User: The target is an addiction module antidote protein of the HigA family, from Bacillota.

Target sequence: MLHRENQTKQYHTSSAADLLKEVMDYYDITQADLAERIGVSQKNISDILNRKRYLTEVLVIRIEKVMGISSKLLLSLDSNYKLQLAEQDSNTTTET

Starting minibinder: SRLAYLKTLLSNTKPDREGIEAHVERIEKASGGKKDVSGFMAMIQQHLDAEAEIEAEIRELES

Folding the sequences together gives this model.
């Protein structure tokens, strides 16, 4: 049945926030610790982890230096997550 | 188009999974395999499952 209108599958891939949470947990790094080390507010870290804000190129470089996570990987995960959100918005807004 | 989107998504999802795998390999080597990496392994499996589903939808759309 092709007429399940505007119901496109969403796929569950990890976001940069998910990876960052796992690495922080692995090394027992708190949000306050990370914020201090990379020079941002704790609110900024919280927003990133809750997907209210995305990582910038500057932040991923700093995160890589502090935690050893590939900056390329972090940016790619966020880009792919944003791609999925954009497709969902296009299907919801444009096709109705 | 949906097909073009899925191909792009897949083209990014596979390298992302490989990047997570490389990270796990590095930290396991550093810890001598003594720290729990199950959270990372779950992320890898989530990507593998998504890759298979995306590939199946691509095949459906191309058939």
């Amino acid at each position: 049945m092709l007429h399940r209108e505007n119901q496109t599958k969403q796929y569950h891939t990890s976001s940069a926030a998910d990876l960052l949470k796992e690495v922080m947990d692995y090394y027992d790094i708190t949000q306050a610790d990370l914020a201090e080390r990379i020079g941002v507010s704790q609110k900024n870290i919280s927003d990133i982890l809750n997907r209210k804000r995305y990582l910038t190129e500057v932040l991923v470089i700093r995160i890589e230096k502090v935690m050893g996570i590939s900056s390329k990987l972090l940016l790619s995960l966020d880009s792919n997550y944003k791609l999925q959100l954009a497709e969902q918005d296009s299907n919801t807004t444009t096709e109705t | 188009s949906r097909l073009a989107y899925l191909k792009t998504l897949l083209s990014n999802t596979k390298p992302d999974r490989e990047g997570i795998e490389a990270h796990v390999e590095r930290i396991e080597k550093a810890s001598g395999g003594k720290k729990d990496v199950s959270g990372f392994m779950a992320m890898i499996q989530q990507h593998l499952d998504a890759e298979a589903e995306i590939e199946a939808e691509i095949r459906e759309l191309e058939s």

Advisor: Every structure and outcome here reflects a computed prediction of the interface, not a laboratory measurement.

User: With the starting design as the template, what does p.Lys35Trp + p.Asp36Ile + p.Glu57Tyr do?

Advisor: In the binder's loop, Lys35 lies against target Tyr26 and hydrogen-bonds to its backbone, while Asp36 grazes it. Glu57, in helix 2, hydrogen-bonds to target Tyr11. The variant is predicted to destabilize the complex severely. No reliable pose emerges, and no single mutation can be blamed.

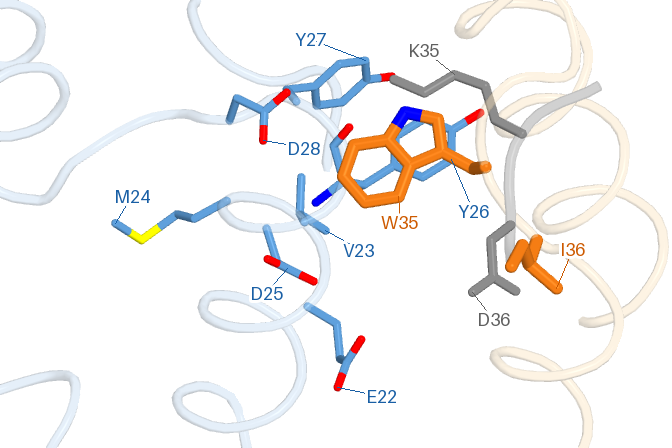
Mutations p.Lys35Trp + p.Asp36Ile are overlaid on the template's pose near target Tyr26, with old side chains gray, new ones orange and target residues blue. Throughout, dashed lines are the polar contacts of just the one model drawn; only those that persist from model to model count as bonds in the text.

User: What about p.Glu57Tyr alone?

Advisor: Replacing just this partner of target Tyr11 is predicted to leave stability about unchanged, so the template stays. The new ring only brushes Tyr11, which gains contacts with binder Leu6 and Leu9. The previous loss therefore probably involves the loop mutations.

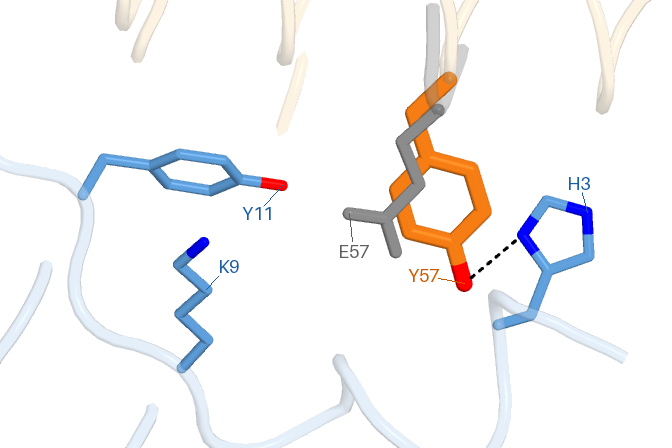
Mutation p.Glu57Tyr is shown with target Lys9 and Tyr11.

User: How does p.Asp16Asn fare?

Advisor: Asp16, in binder helix 1, touches target Ser76 and Leu77 and hydrogen-bonds to the serine. The mutation is predicted to stabilize the complex and enters the template. Asparagine keeps those contacts and adds a bond to the Ser76 backbone, plausibly because its amide can donate a hydrogen bond where aspartate cannot.

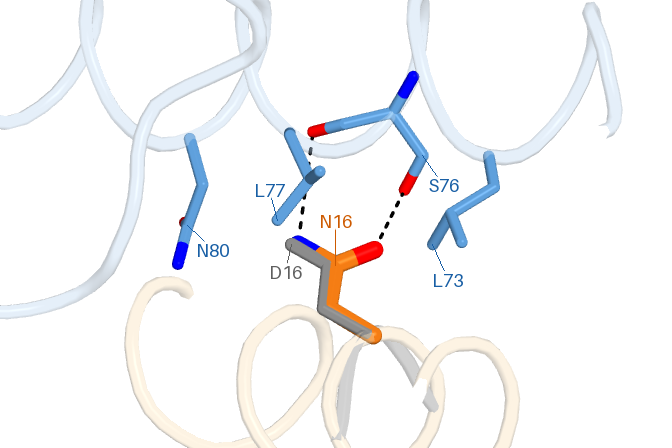
Mutation p.Asp16Asn appears beside target Ser76 and Leu77.

User: And p.Asn16Arg + p.Asp36Ser + p.Gln46Met?

Advisor: Binder Asn16 bonds to target Ser76, Asp36 skims target Tyr26, and Gln46 in helix 2 rests on target His12. This set is predicted to destabilize the complex greatly, leaving no dependable pose. Arginine may be too long for the Ser76 site, but its effect is not isolated.

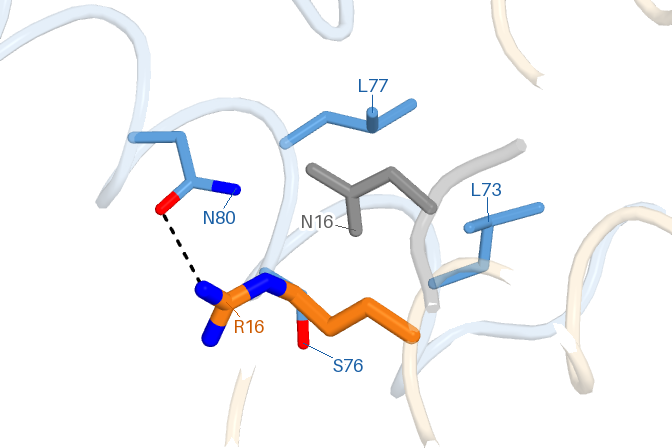
Mutation p.Asn16Arg is drawn with target Ser76, Leu77 and Asn80.

User: What happens with p.His23Pro + p.Asp36Ala + p.Ile54Gln?

Advisor: His23 in binder helix 1 contacts target Ile69, Asp36 grazes target Tyr26, and Ile54 in helix 2 meets target Tyr11. Strong destabilization is predicted, and the binder's placement becomes uncertain. Proline could disrupt the helix, and glutamine could weaken a nonpolar contact.

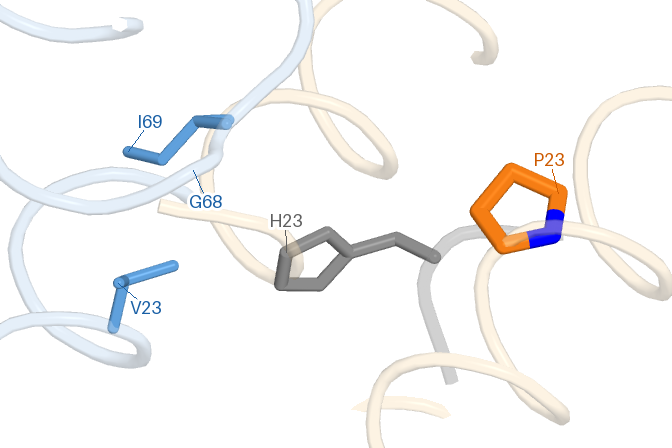
Mutation p.His23Pro is laid onto the template's pose near target Ile69.

User: What does p.Ile27Leu + p.His47Arg + p.Glu53Ala do?

Advisor: Ile27 in binder helix 1 touches target Tyr26. In helix 2, His47 lies against target Thr13 and Ser14, while Glu53 contacts target Tyr11 and forms a salt bridge with target Lys9. The variant is predicted to stabilize the complex and becomes the template.

Leu27 adds a backbone hydrogen bond to Tyr26, Arg47 bonds to the backbone and side chain of Ser14, and Ala53 keeps the Tyr11 contact without the salt bridge. Binder Gln46 also gains a bond to the Ser14 backbone. The richer network may explain the gain, though no mutation earns individual credit.

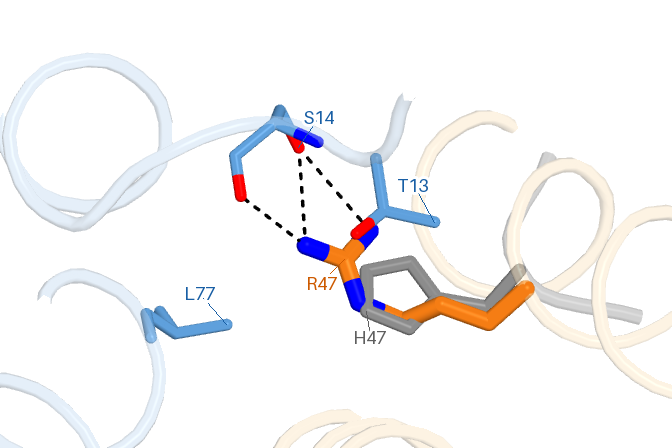
Mutation p.His47Arg is shown with target Thr13, Ser14 and Leu77.

User: How about p.His23Phe + p.Glu25Ala + p.Lys29Arg?

Advisor: Of these helix 1 residues, only His23 steadily touches the target, at Ile69. The combination is predicted to destabilize the complex. Phe23 also reaches target Val23 and Gly68, but binder Asn16 loses its bond to the target Ser76 backbone. The larger ring might nudge the helix, although the other mutations could contribute.

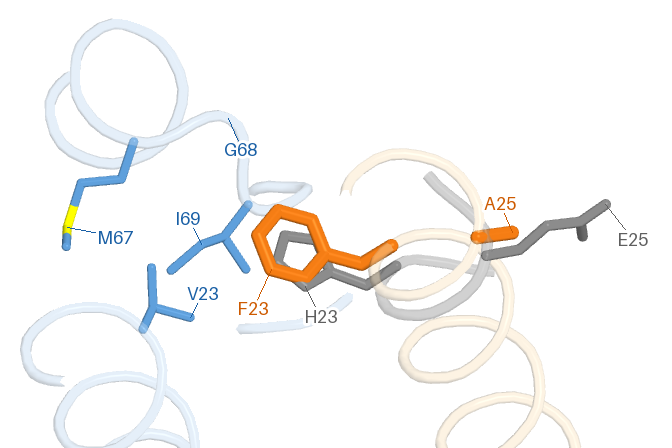
Mutations p.His23Phe + p.Glu25Ala appear with target Val23, Gly68 and Ile69.

User: And p.Lys35Tyr?

Advisor: The loop lysine leans on target Tyr26 and bonds to its backbone. This mutation alone is predicted to destabilize the complex sharply, with no trustworthy pose. A rigid ring probably cannot reproduce the bond made by lysine's flexible, amine-tipped chain, which also fits the tryptophan variant.

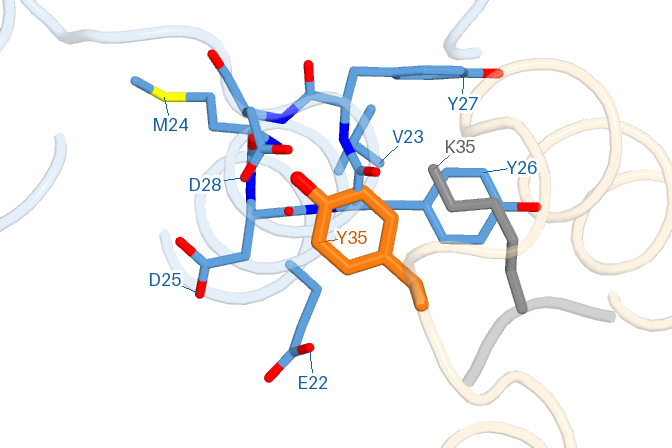
Mutation p.Lys35Tyr is overlaid on the template's pose by target Tyr26.

User: What comes of p.Phe40His + p.Ala53Arg + p.Glu57Asp?

Advisor: Phe40 in binder helix 2 nestles among target Leu19, Glu22, Val23 and Tyr26, while Ala53 and Glu57 contact target Tyr11. The predicted destabilization is large. The binder shifts: His40 has no lasting contact, and Arg53 and Asp57 now bond to Tyr26. Losing a hydrophobic anchor is a plausible cause, but it is not tested alone.

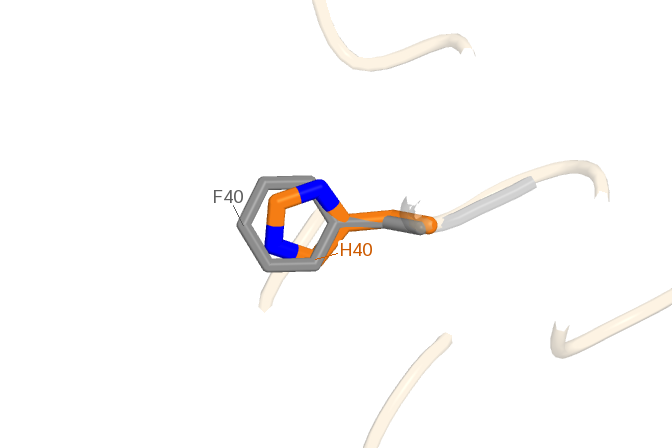
Mutation p.Phe40His is shown with the old binder laid onto the new pose.

User: What does p.Gln46Asn do?

Advisor: Binder Gln46 now touches target Thr13 and bonds to the backbones of target His12 and Ser14, plus the Ser14 side chain. Shortening it is predicted to destabilize the complex greatly. Asn46 holds no steady contact, suggesting that the amide needs glutamine's reach.

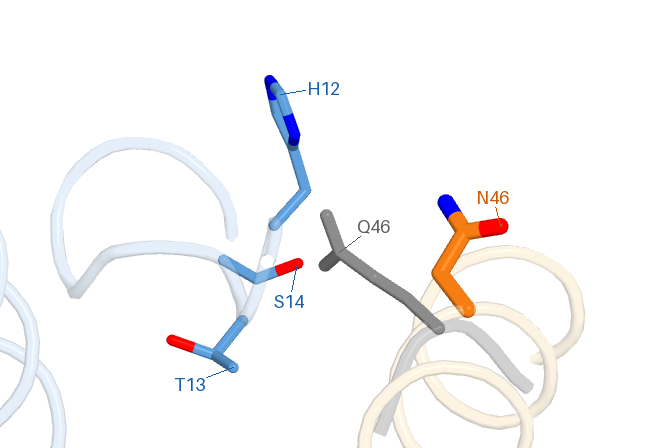
Mutation p.Gln46Asn appears with target His12, Thr13 and Ser14.

User: And p.Lys35Phe + p.Met43His + p.Glu57Ile?

Advisor: Binder Lys35 and Glu57 bond to target Tyr26 and Tyr11 respectively, and Met43 in helix 2 covers target Asp18 and Leu19. Together the mutations are predicted to destabilize the complex severely, and no convincing arrangement results. Losing Lys35 could suffice, so the effect of His43 remains unknown.

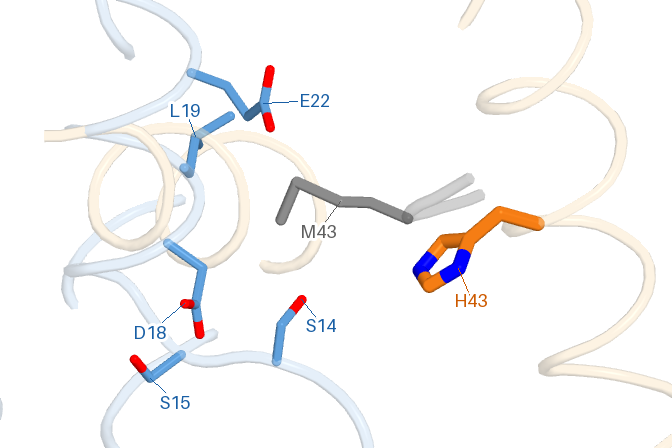
Mutation p.Met43His is placed on the template's pose near target Asp18 and Leu19.

User: How does p.Thr13Met fare?

Advisor: Binder Thr13, in helix 1, hydrogen-bonds to target Asn80. The swap is predicted to destabilize the complex. Methionine loses that bond and meets the target's own Thr13, while binder Gln46 loses its bonds to the target backbone. The longer side chain may crowd that network.

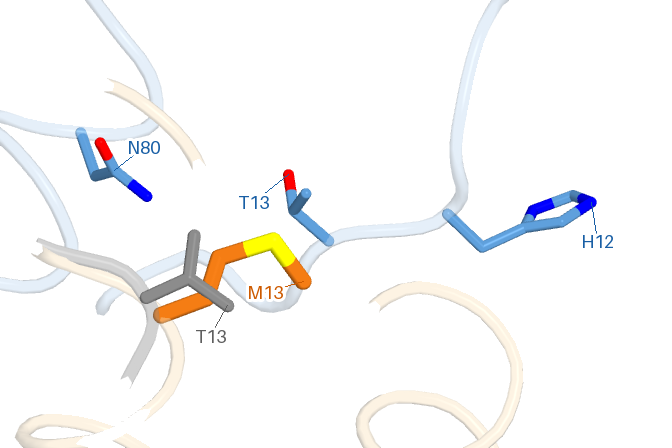
Mutation p.Thr13Met is drawn with target His12, Thr13 and Asn80.

User: What about p.Gln46Tyr?

Advisor: This replaces the glutamine bonded to target His12 and Ser14. It is predicted to destabilize the complex, though less than asparagine does. Tyr46 touches target His12 and Thr13 and keeps the His12 backbone bond, but makes none to Ser14. It seems to offer reach without the amide's bonding pattern.

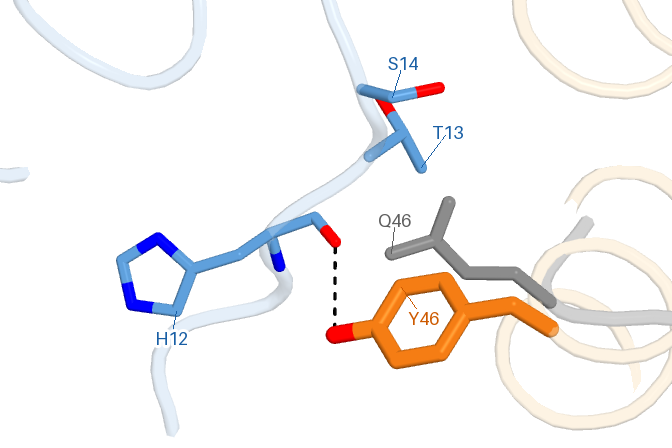
Mutation p.Gln46Tyr is shown beside target His12, Thr13 and Ser14.

User: What happens with p.Asn12Val + p.Asn16Asp + p.Ile54Val?

Advisor: In binder helix 1, Asn12 bonds to target Asn80 and Asn16 to target Ser76, while Ile54 in helix 2 touches target Tyr11. The variant is predicted to destabilize the complex strongly and has no reliable pose. Val12 lacks a polar side chain and Asp16 undoes an earlier gain, so several losses may add up.

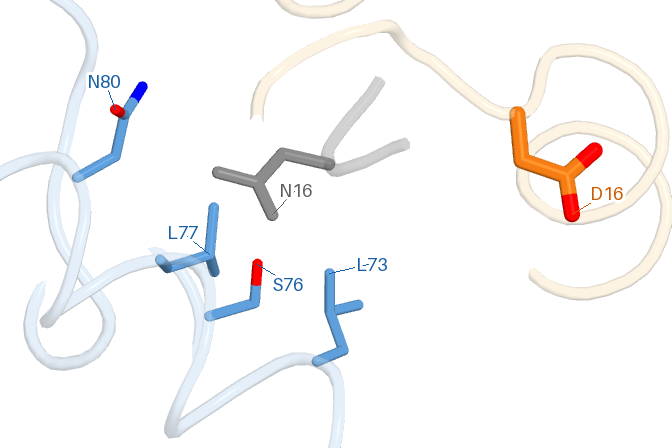
Mutation p.Asn16Asp is overlaid on the template's pose near target Ser76 and Asn80.

User: And p.Leu6Phe + p.Leu9Ile + p.Ala53Gly?

Advisor: Binder Leu6 and Leu9, in helix 1, join Ala53 around target Tyr11, and Leu9 also touches target Gln84. Predicted stability is about the same, so the template stays. Phe6 keeps Tyr11, Ile9 contacts target Leu83 and Gln84, and Gly53 scarcely reaches Tyr11. Binder Ala50 and Glu57 settle against that ring, perhaps compensating.

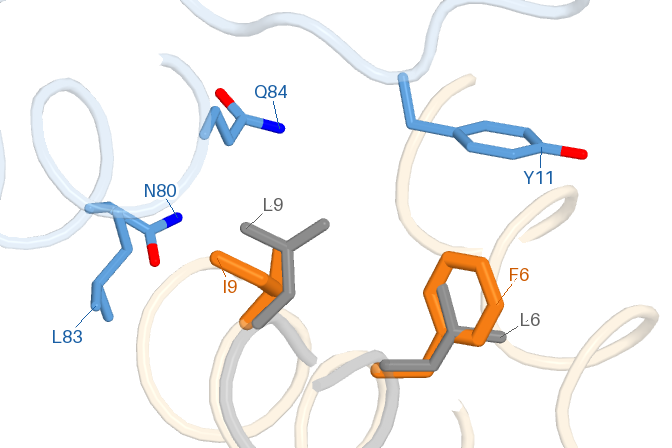
Mutations p.Leu6Phe + p.Leu9Ile appear with target Tyr11, Leu83 and Gln84.

User: What does p.Lys35Ile do?

Advisor: Binder Lys35 offers target Tyr26 both packing and a bond to its backbone. Isoleucine is predicted to destabilize the complex greatly. The packing survives but the bond goes, as does the one between binder Asn12 and target Asn80. As with the aromatic replacements, nonpolar contact seems no substitute for lysine's amine.

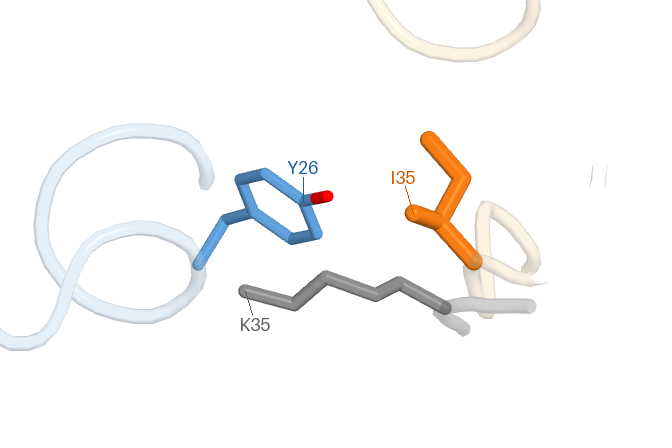
Mutation p.Lys35Ile is drawn beside target Tyr26.

User: How does p.Glu57Tyr fare on the current template?

Advisor: Binder Glu57 still hydrogen-bonds to target Tyr11. The mutation is again predicted to be roughly neutral and is not kept. Tyr57 rests against Tyr11 instead, suggesting that this bond is dispensable.

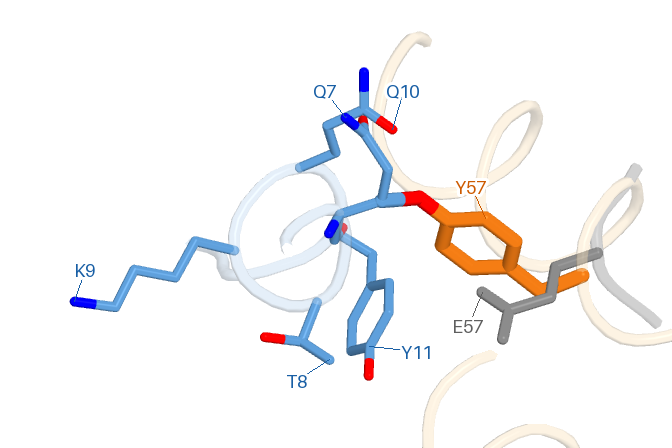
Mutation p.Glu57Tyr appears with target Lys9, Gln10 and Tyr11.

User: Which design is best overall, and what does this target want?

Advisor: The best carries p.Asp16Asn + p.Ile27Leu + p.His47Arg + p.Glu53Ala, which together are predicted to stabilize the complex relative to the start, with a confidently modelled interface.

Final sequence: SRLAYLKTLLSNTKPNREGIEAHVERLEKASGGKKDVSGFMAMIQQRLDAEAAIEAEIRELES

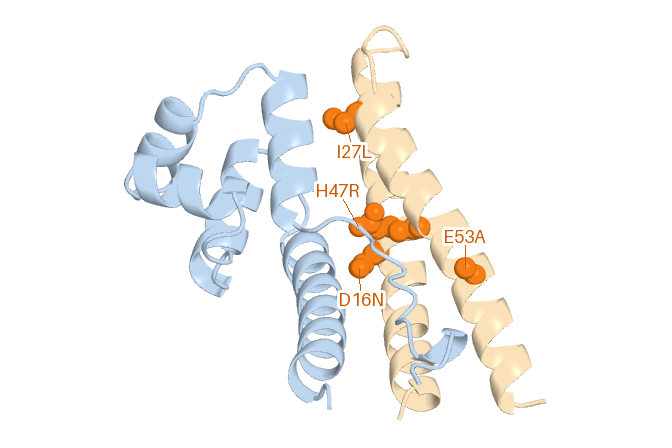
The whole final complex shows the target pale blue, the binder pale orange and the side chains changed from the start as orange spheres.

The predictions favor polar side chains with the right reach to bond to the target's backbone. The clearest cases are binder Lys35 at target Tyr26, Gln46 at target His12 and Ser14, and Asn16 at target Ser76. Small, polar Thr13 is also preferred over methionine opposite target Asn80.

With support only from combined mutations, they favor binder Arg47 at target Ser14, Asn12 at target Asn80, and hydrophobic Leu27, Phe40 and Met43 along the target helix bearing Leu19 and Tyr26. Binder positions 6, 9, 53 and 57, around target Tyr11, tolerate some change.

They argue against aromatic or aliphatic replacements for Lys35 and a shorter or aromatic residue at 46, and more tentatively against proline in helix 1 or a polar residue at 40.